# Nanobody replacements against microsporidian LSm1

The target was the U6 snRNA-associated Sm-like protein LSm1 from Microsporidia. Its site consisted mainly of β-strands, with adjoining loop and helical residues, and mixed hydrophobic with charged side chains.

Target sequence: MASGDFDDTRDYEKYLEQEVVVMLRDGRYLYGVMKSFDQFNSVTLDGVIERIFHDTRYAERRHELFIIRGENITMIGLSPPDVEEGLEQADFWALKNEILGL

Starting nanobody: EVQLLESGGGEVQPGGSLRLSCAASGFTVSDYIMSWYRQAPGKQREWVSTITDGGGTVYAESVKGRFTISRDNAKNTLYLQMSSLRAEDTAVYYCAKASVRPGGGEYTEDSLDYWGQGTLVTVKP

Folding the sequences together gives this model.
């Protein structure tokens, strides 16, 4: 181990080609397969489900590719895209506007 | 003003190689997420590859292992090195710039705001 090993133990390598959930600072959740990351901890996801949650409701929309910068990531974990029982699906833009007080 | 000028297209035998260039002006290539797309006759435009401002690369499955996206910051130029070319790779190739940087936080397929004119790649049957 060299003196520079401290910054190479990032957990991101273990997520490559795995199903992950990425929690964003703005409260959104992204579910997808991690395909790459870069020196700024930007993460590239494939086959992405973007979700928002409010009370007992959730809404989602899909993207083929989603790249998010590390500064906006609160947490990354291994997770399939399953939704908890008891949540009701709502329209994405309607729920987003409700969350924003619009 | 942002401009993207593709070059390097041409005719090639199956199995051959080409390097496409995308010369950029009006912005610094390394500050933005940059992509290559292609459009074959009679088909919709399809994504090929993306390089992030941090140097991360990702490829469509149809080209993974055969194509390499890269950039030269001194020349402000994006590249697509294509090898093991097949007839199915025949298309007009476009480079594209994402609308978000610096200070943006995310990119999706809806983030592209500037496109080049395209360069034709023909792989002989």
């Amino acid at each position: 181990m060299a003196s520079g090993d401290f910054d190479d133990t990032r957990d991101y390598e273990k997520y490559l080609e795995q199903e992950v959930v990425v929690m964003l600072r703005d409260g959104r959740y992204l579910y997808g397969v991690m395909k790459s990351f870069d020196q700024f901890n930007s993460v590239t996801l494939d086959g992405v489900i973007e979700r928002i949650f409010h009370d007992t409701r959730y809404a989602e929309r899909r993207h083929e590719l989603f790249i998010i910068r590390g500064e906006n990531i609160t947490m990354i974990g291994l997770s399939p895209p399953d939704v908890e029982e008891g949540l009701e699906q709502a329209d994405f833009w309607a729920l987003k506007n409700e969350i924003l007080g619009l | 003003e942002v401009q993207l000028l593709e070059s390097g297209g041409g005719e090639v035998q199956p199995g051959g190689s080409l390097r496409l260039s995308c010369a950029a002006s009006g912005f610094t290539v390394s500050d933005y997420i940059m992509s290559w797309y292609r459009q074959a006759p009679g088909k919709q435009r399809e994504w090929v590859s993306t390089i992030t401002d941090g140097g991360g690369t990702v490829y469509a499955e149809s080209v993974k292992g055969r194509f390499t996206i890269s950039r030269d910051n001194a020349k402000n130029t994006l590249y697509l090195q294509m090898s093991s070319l097949r007839a199915e790779d025949t298309a007009v190739y476009y480079c594209a710039k994402a609308s978000v940087r610096p200070g943006g936080g995310e990119y999706t397929e809806d983030s592209l705001d500037y496109w080049g004119q395209g360069t034709l790649v023909t792989v002989k049957p």

Every structure and binding effect described here came from computation rather than experiment. Each candidate was made from and compared with the reference, the best design up to that point. Numbering is sequential along each chain, and replaced residues always belong to the nanobody.

## Gly104 to Ala, Gly105 to Leu, Tyr107 to Phe

In CDR3, Gly104 grazed target Arg69, and Gly105 formed a main-chain hydrogen bond with it. Tyr107 bonded likewise to target Ile67 and rested against it. Predicted binding was improved, and this candidate became the reference.

The backbone bonds persisted, Phe107 still met Ile67, and Ala104 added a backbone bond to Arg69. Leu105 reached the target's helical Glu71 and Asn72. Extra packing and a less flexible loop may both have helped.

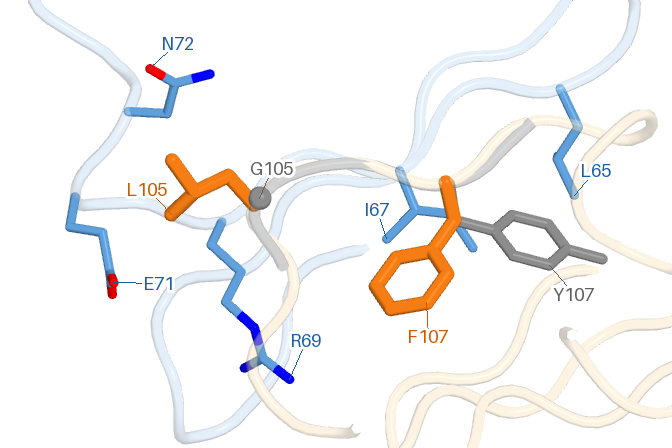
Gly105 to Leu and Tyr107 to Phe (old side chains gray, new orange), with target Ile67, Arg69, Glu71 and Asn72 in blue. The close-ups each come from a single predicted structure, whose polar contacts are dashed; the description keeps to bonds found in a majority of the models.

## Ala98 to Ser, Asp110 to Glu, Asp113 to Gly

None of these CDR3 residues had lasting contact with the target. The modelled interface improved, and all three replacements were carried forward.

The longer Glu110 just reached target Arg61, while Ala104 lost its bond to target Arg69. Charge attraction may have contributed, but no replacement was tested alone.

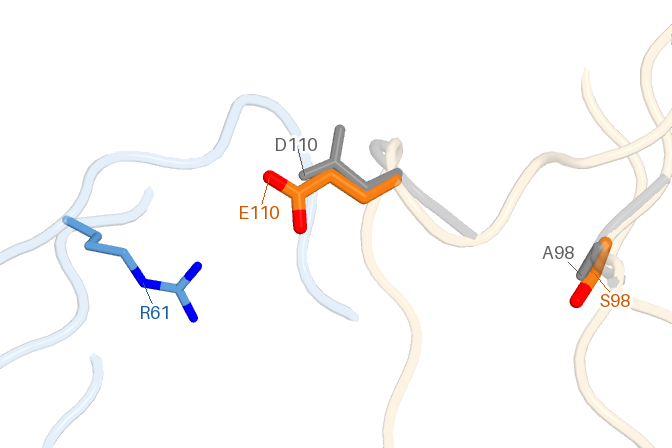
Asp110 to Glu and Ala98 to Ser, with target Arg61.

## Gly54 to Lys, Thr57 to Ile, Phe107 to Leu

In CDR2, the Gly54 backbone bonded to target Asp38, and Thr57 brushed target Lys35 and Ser36. Phe107 lay against target Ile67. Predicted affinity was far lower.

The candidate could not be placed reliably, leaving the cause open. Crowding at position 54 was one possibility.

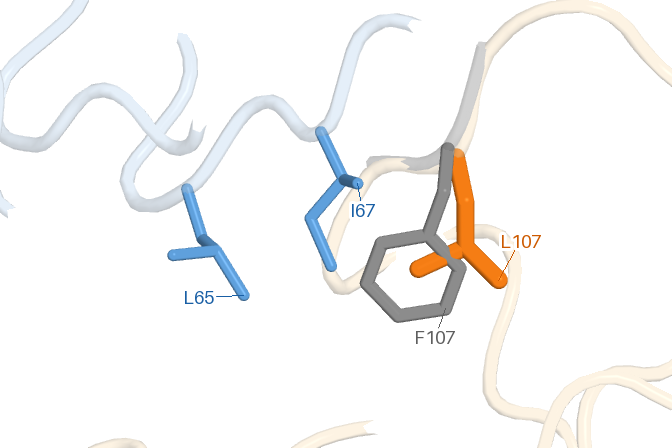
Phe107 to Leu beside target Leu65 and Ile67.

## Thr52 to Phe, Leu105 to Gly, Thr108 to Ser

Thr52 in CDR2 hydrogen-bonded to target Asp38 and touched Ile67. Leu105 leaned on the target helix, and Thr108 in CDR3 on target His63 and Phe66. The modelled interaction got much weaker.

No dependable arrangement emerged. Phenylalanine lacks threonine's hydroxyl, and the other replacements removed nonpolar surface, so several losses may have combined.

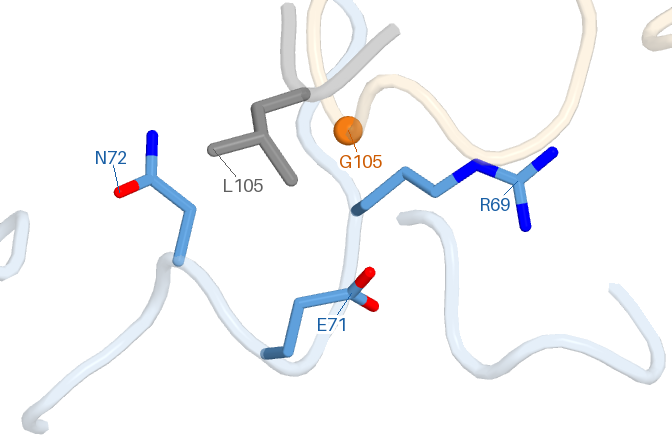
Leu105 to Gly, overlaid on the reference pose, with target Arg69, Glu71 and Asn72.

## Tyr59 to His, Ala104 to Gly, Leu105 to Arg

Tyr59 in CDR2 and Ala104 lightly touched target Lys35 and Arg69, respectively, while Leu105 met target Glu71 and Asn72. The combination was predicted to be severely damaging.

The binding geometry was uncertain. Arginine could in principle pair with Glu71, but would also bring positive charge near Arg69.

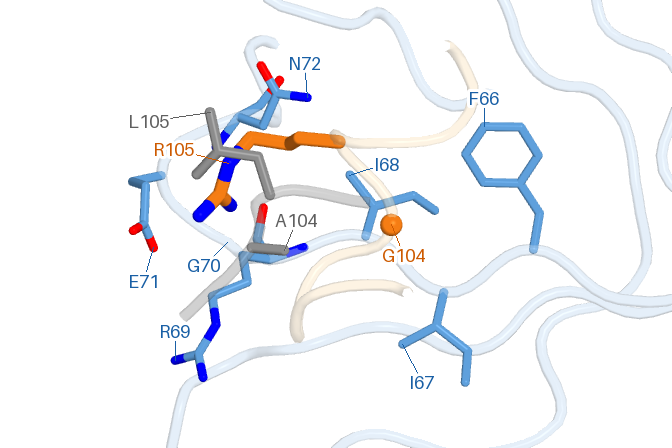
Leu105 to Arg and Ala104 to Gly, overlaid on the reference pose, along target Phe66 through Asn72.

## Ile33 to Met, Thr50 to Ser, Leu105 to Ile

Ile33 in CDR1 contacted target Ile67, Thr50 in CDR2 contacted target Leu65, and Leu105 sat against the helix. Predicted binding was greatly reduced.

There was no trustworthy complex to inspect. Since the replacements were chemically mild, side-chain shape may have mattered at one or more positions.

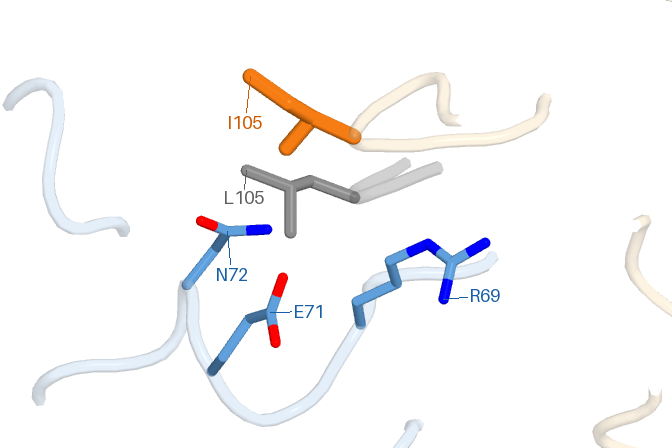
Leu105 to Ile near target Arg69, Glu71 and Asn72.

## Ala104 to Gln, Leu105 to Tyr, Thr108 to Trp

Ala104 skimmed target Arg69, Leu105 bonded to its backbone beside the helix, and Thr108 touched target His63 and Phe66. The modelled interface deteriorated sharply.

Gln104 remained peripheral, Tyr105 lost the backbone bond and helix packing, and Trp108 kept Phe66 but not His63. The bulky rings probably fitted poorly along the target strand.

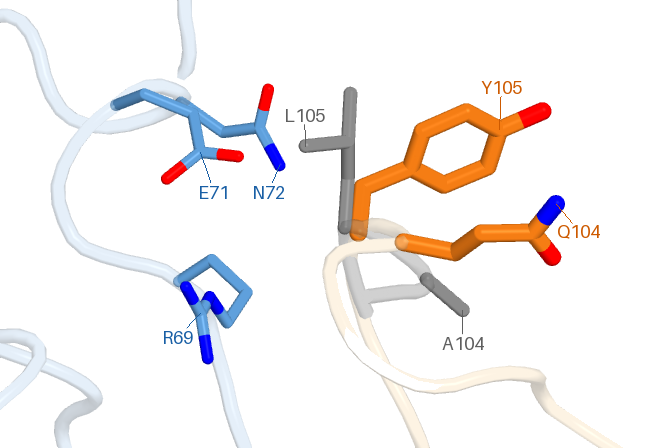
Leu105 to Tyr and Ala104 to Gln, with target Arg69, Glu71 and Asn72.

## Phe107 to Met

Phe107 both pressed against target Ile67 and paired with its backbone. With methionine, predicted affinity was lower.

The hydrogen bond survived, but the packing disappeared. Tyrosine and phenylalanine had both supplied it, suggesting that a broad ring covered Ile67 better than a flexible chain.

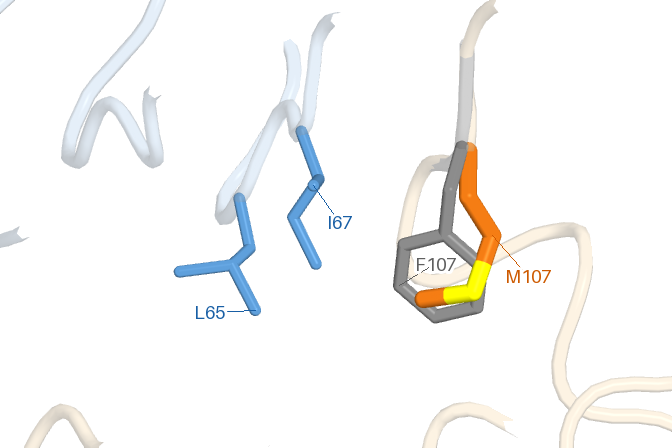
Phe107 to Met beside target Leu65 and Ile67.

## Thr52 to Met, Asp53 to Gly, Thr108 to Gln

Thr52 bonded to target Asp38. Asp53 lay near that like charge but formed a salt bridge with target Arg69, and Thr108 met target His63 and Phe66. The modelled interaction became far weaker.

The nanobody's placement was unresolved. Removing the CDR2 hydroxyl and carboxylate plausibly cost polar anchoring, although Gln108 could also have contributed.

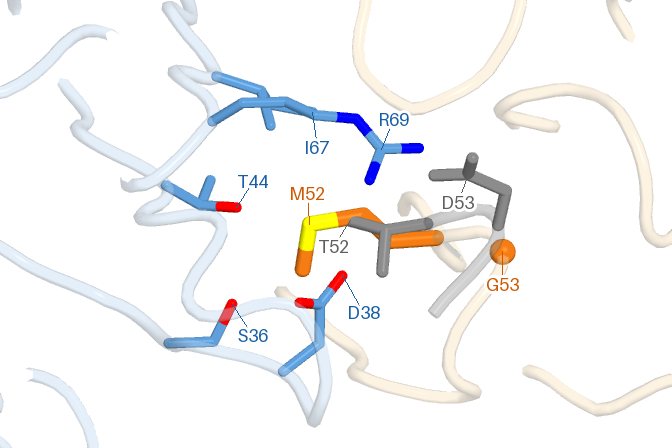
Thr52 to Met and Asp53 to Gly, overlaid on the reference pose, with target Asp38, Ile67 and Arg69.

## Ala104 to Trp

Ala104 made only glancing contact with target Arg69. Predicted binding was essentially unchanged, and the reference kept alanine.

Trp104 spread over target Ile67, Ile68 and Arg69. The position evidently had room, but the contacts did not explain why the added packing brought no gain.

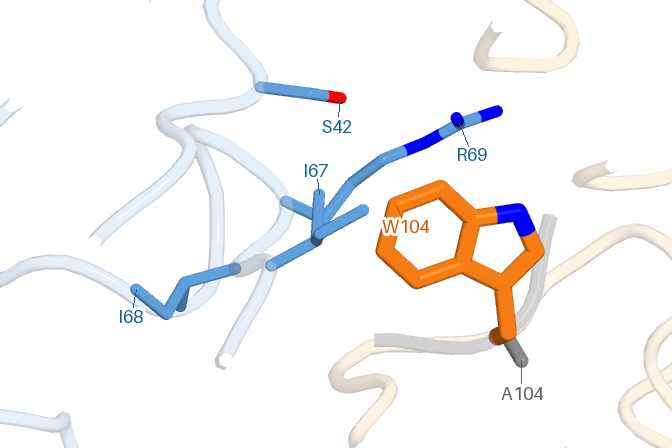
Ala104 to Trp with target Ser42, Ile67, Ile68 and Arg69.

## Leu105 to Gly

Leu105 joined the backbone of target Arg69 and nestled against Glu71 and Asn72. On its own, this replacement was predicted to be highly damaging.

Gly105 kept the Arg69 bond and added a backbone bond to Asn72, but lost the packing. In CDR2, Thr52 also parted from target Ile67, and Gly54 from target Asp38. Leucine may therefore have steadied the wider interface.

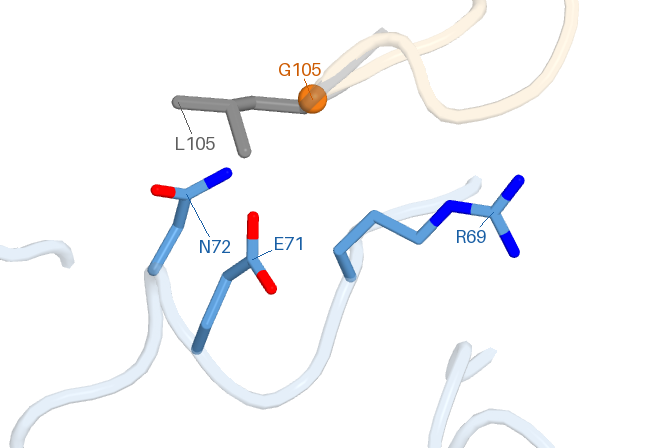
Leu105 to Gly near target Arg69, Glu71 and Asn72.

## Glu109 to Phe

Glu109 in CDR3 lay against target His63 and the like-charged Glu64, hydrogen-bonding to the target backbone at Glu64 and Leu65. Predicted affinity was much lower with phenylalanine.

No reliable pose was found. A phenyl ring cannot replace a carboxylate's hydrogen bonds, which probably outweighed the nearby repulsion.

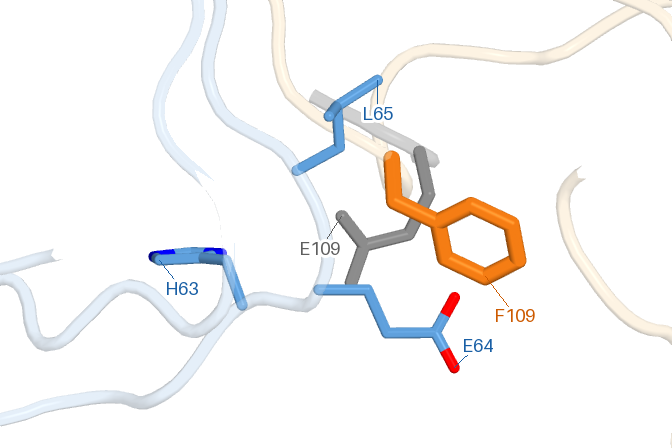
Glu109 to Phe with target His63, Glu64 and Leu65.

## Ile33 to Val, Gly54 to Leu, Thr57 to Ile

Ile33 touched target Ile67, Gly54 bonded to target Asp38, and Thr57 grazed target Lys35 and Ser36. The modelled interface deteriorated greatly.

Val33 and Ile57 made no stable contact. Leu54 reached target Phe40 and Arg69, but positions 52 and 54 both lost their bonds to Asp38. These losses apparently outweighed an Ala104 bond to Arg69 and an Glu110 salt bridge to target Arg61, both gained here.

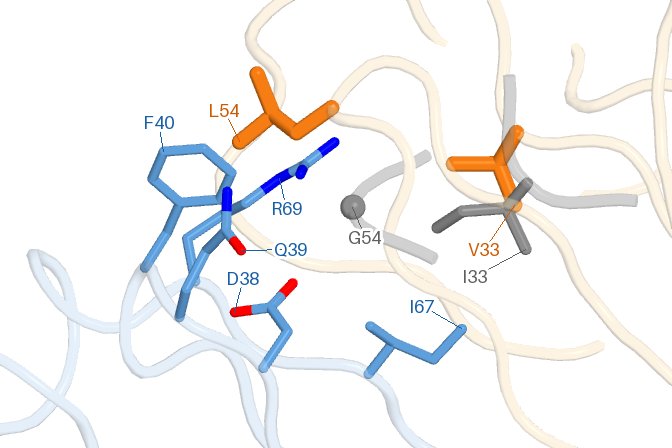
Gly54 to Leu and Ile33 to Val, with target Asp38, Phe40, Ile67 and Arg69.

## Thr50 to Met, Thr57 to Tyr, Thr108 to Met

Thr50 rested on target Leu65, Thr57 brushed target Lys35 and Ser36, and Thr108 met target His63 and Phe66. Predicted binding was strongly reduced.

Both methionines kept the same partners, and Tyr57 still skimmed Ser36, so the contacts offered little explanation.

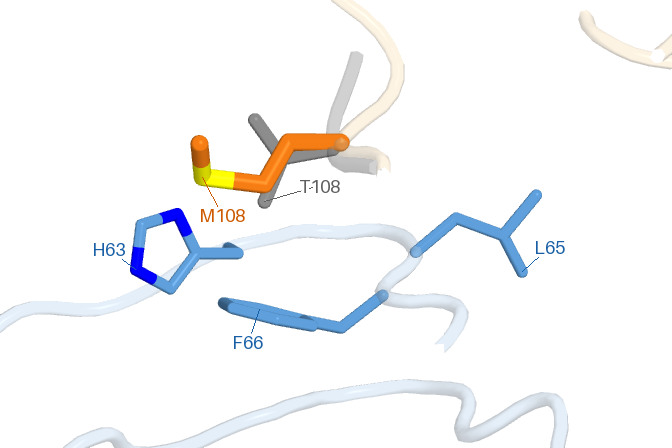
Thr108 to Met with target His63, Leu65 and Phe66.

## Ser111 to Asp

Ser111 in CDR3 had no persistent partner on the target. Aspartate was predicted to be advantageous and entered the reference.

Asp111 made no steady contact either. Longer-range electrostatics or an effect on loop shape were possible causes.

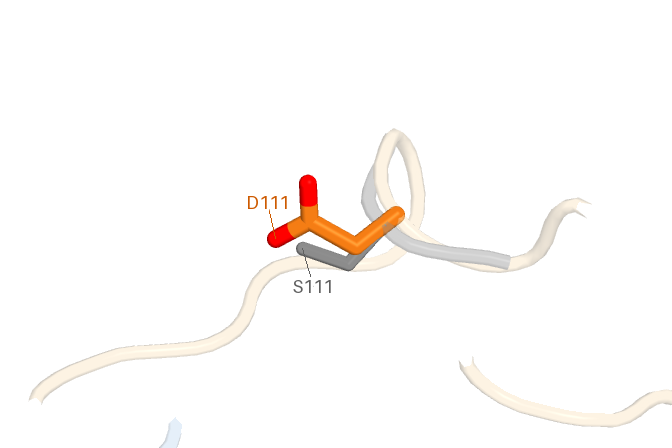
Ser111 to Asp, with no target residue close enough to draw.

## Asp53 to Ile, Pro102 to Ala, Leu105 to Met

Asp53 paired with target Arg69, Pro102 in CDR3 had no regular contact, and Leu105 lay on the target helix. The modelled interaction got much weaker.

Met105 retained leucine's contacts and added packing against Arg69, while Ala102 stayed unengaged. Ile53 only grazed target Asp38 and Phe40. The lost salt bridge was a likely cause, though it was not isolated.

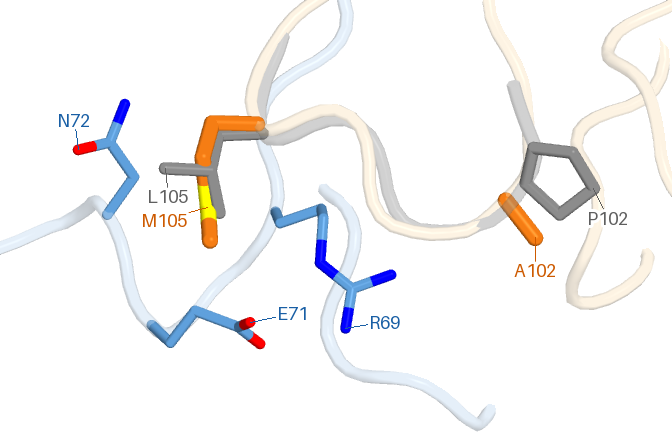
Leu105 to Met and Pro102 to Ala, with target Arg69, Glu71 and Asn72.

## The resulting design

Best sequence overall: EVQLLESGGGEVQPGGSLRLSCAASGFTVSDYIMSWYRQAPGKQREWVSTITDGGGTVYAESVKGRFTISRDNAKNTLYLQMSSLRAEDTAVYYCAKSSVRPGALEFTEEDLGYWGQGTLVTVKP

It carried Ala98 to Ser, Gly104 to Ala, Gly105 to Leu, Tyr107 to Phe, Asp110 to Glu, Ser111 to Asp and Asp113 to Gly. Predicted binding was greatly improved over the start, with moderate confidence in the modelled interface.

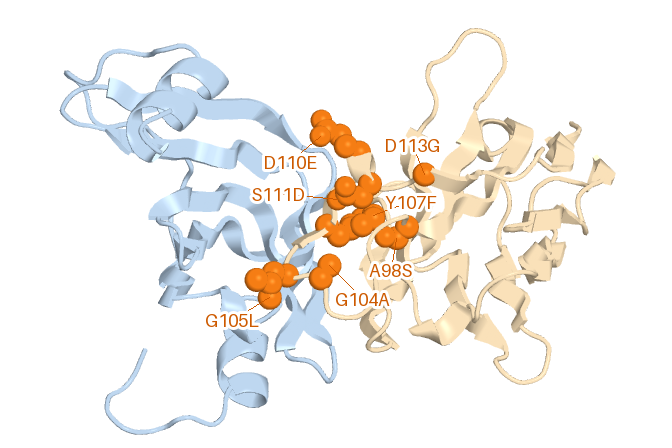
The final complex, with the target pale blue, the nanobody pale orange and side chains differing from the start as orange spheres.

## What this target wants from a binder

The predictions favored a CDR3 running along the target strand, with backbone bonds from positions 105 and 107 to target Arg69 and Ile67. Single replacements supported leucine at 105 against the helix, an aromatic ring at 107, a hydrogen-bonding glutamate at 109 and, for unclear reasons, aspartate at 111. Position 104 accepted alanine or tryptophan. In the final model, Glu106 and Glu110 also paired with target Arg28 and Arg61.

Evidence elsewhere came from combined replacements and was less certain. It favored Thr52 and Gly54 beside target Asp38, an acid at 53 for target Arg69, Ile33 on target Ile67, and compact threonines at 50 and 108. The predictions disfavored stripping the side chain from 105, placing bulky rings at 105 and 108, and trading polar anchors for hydrophobic bulk.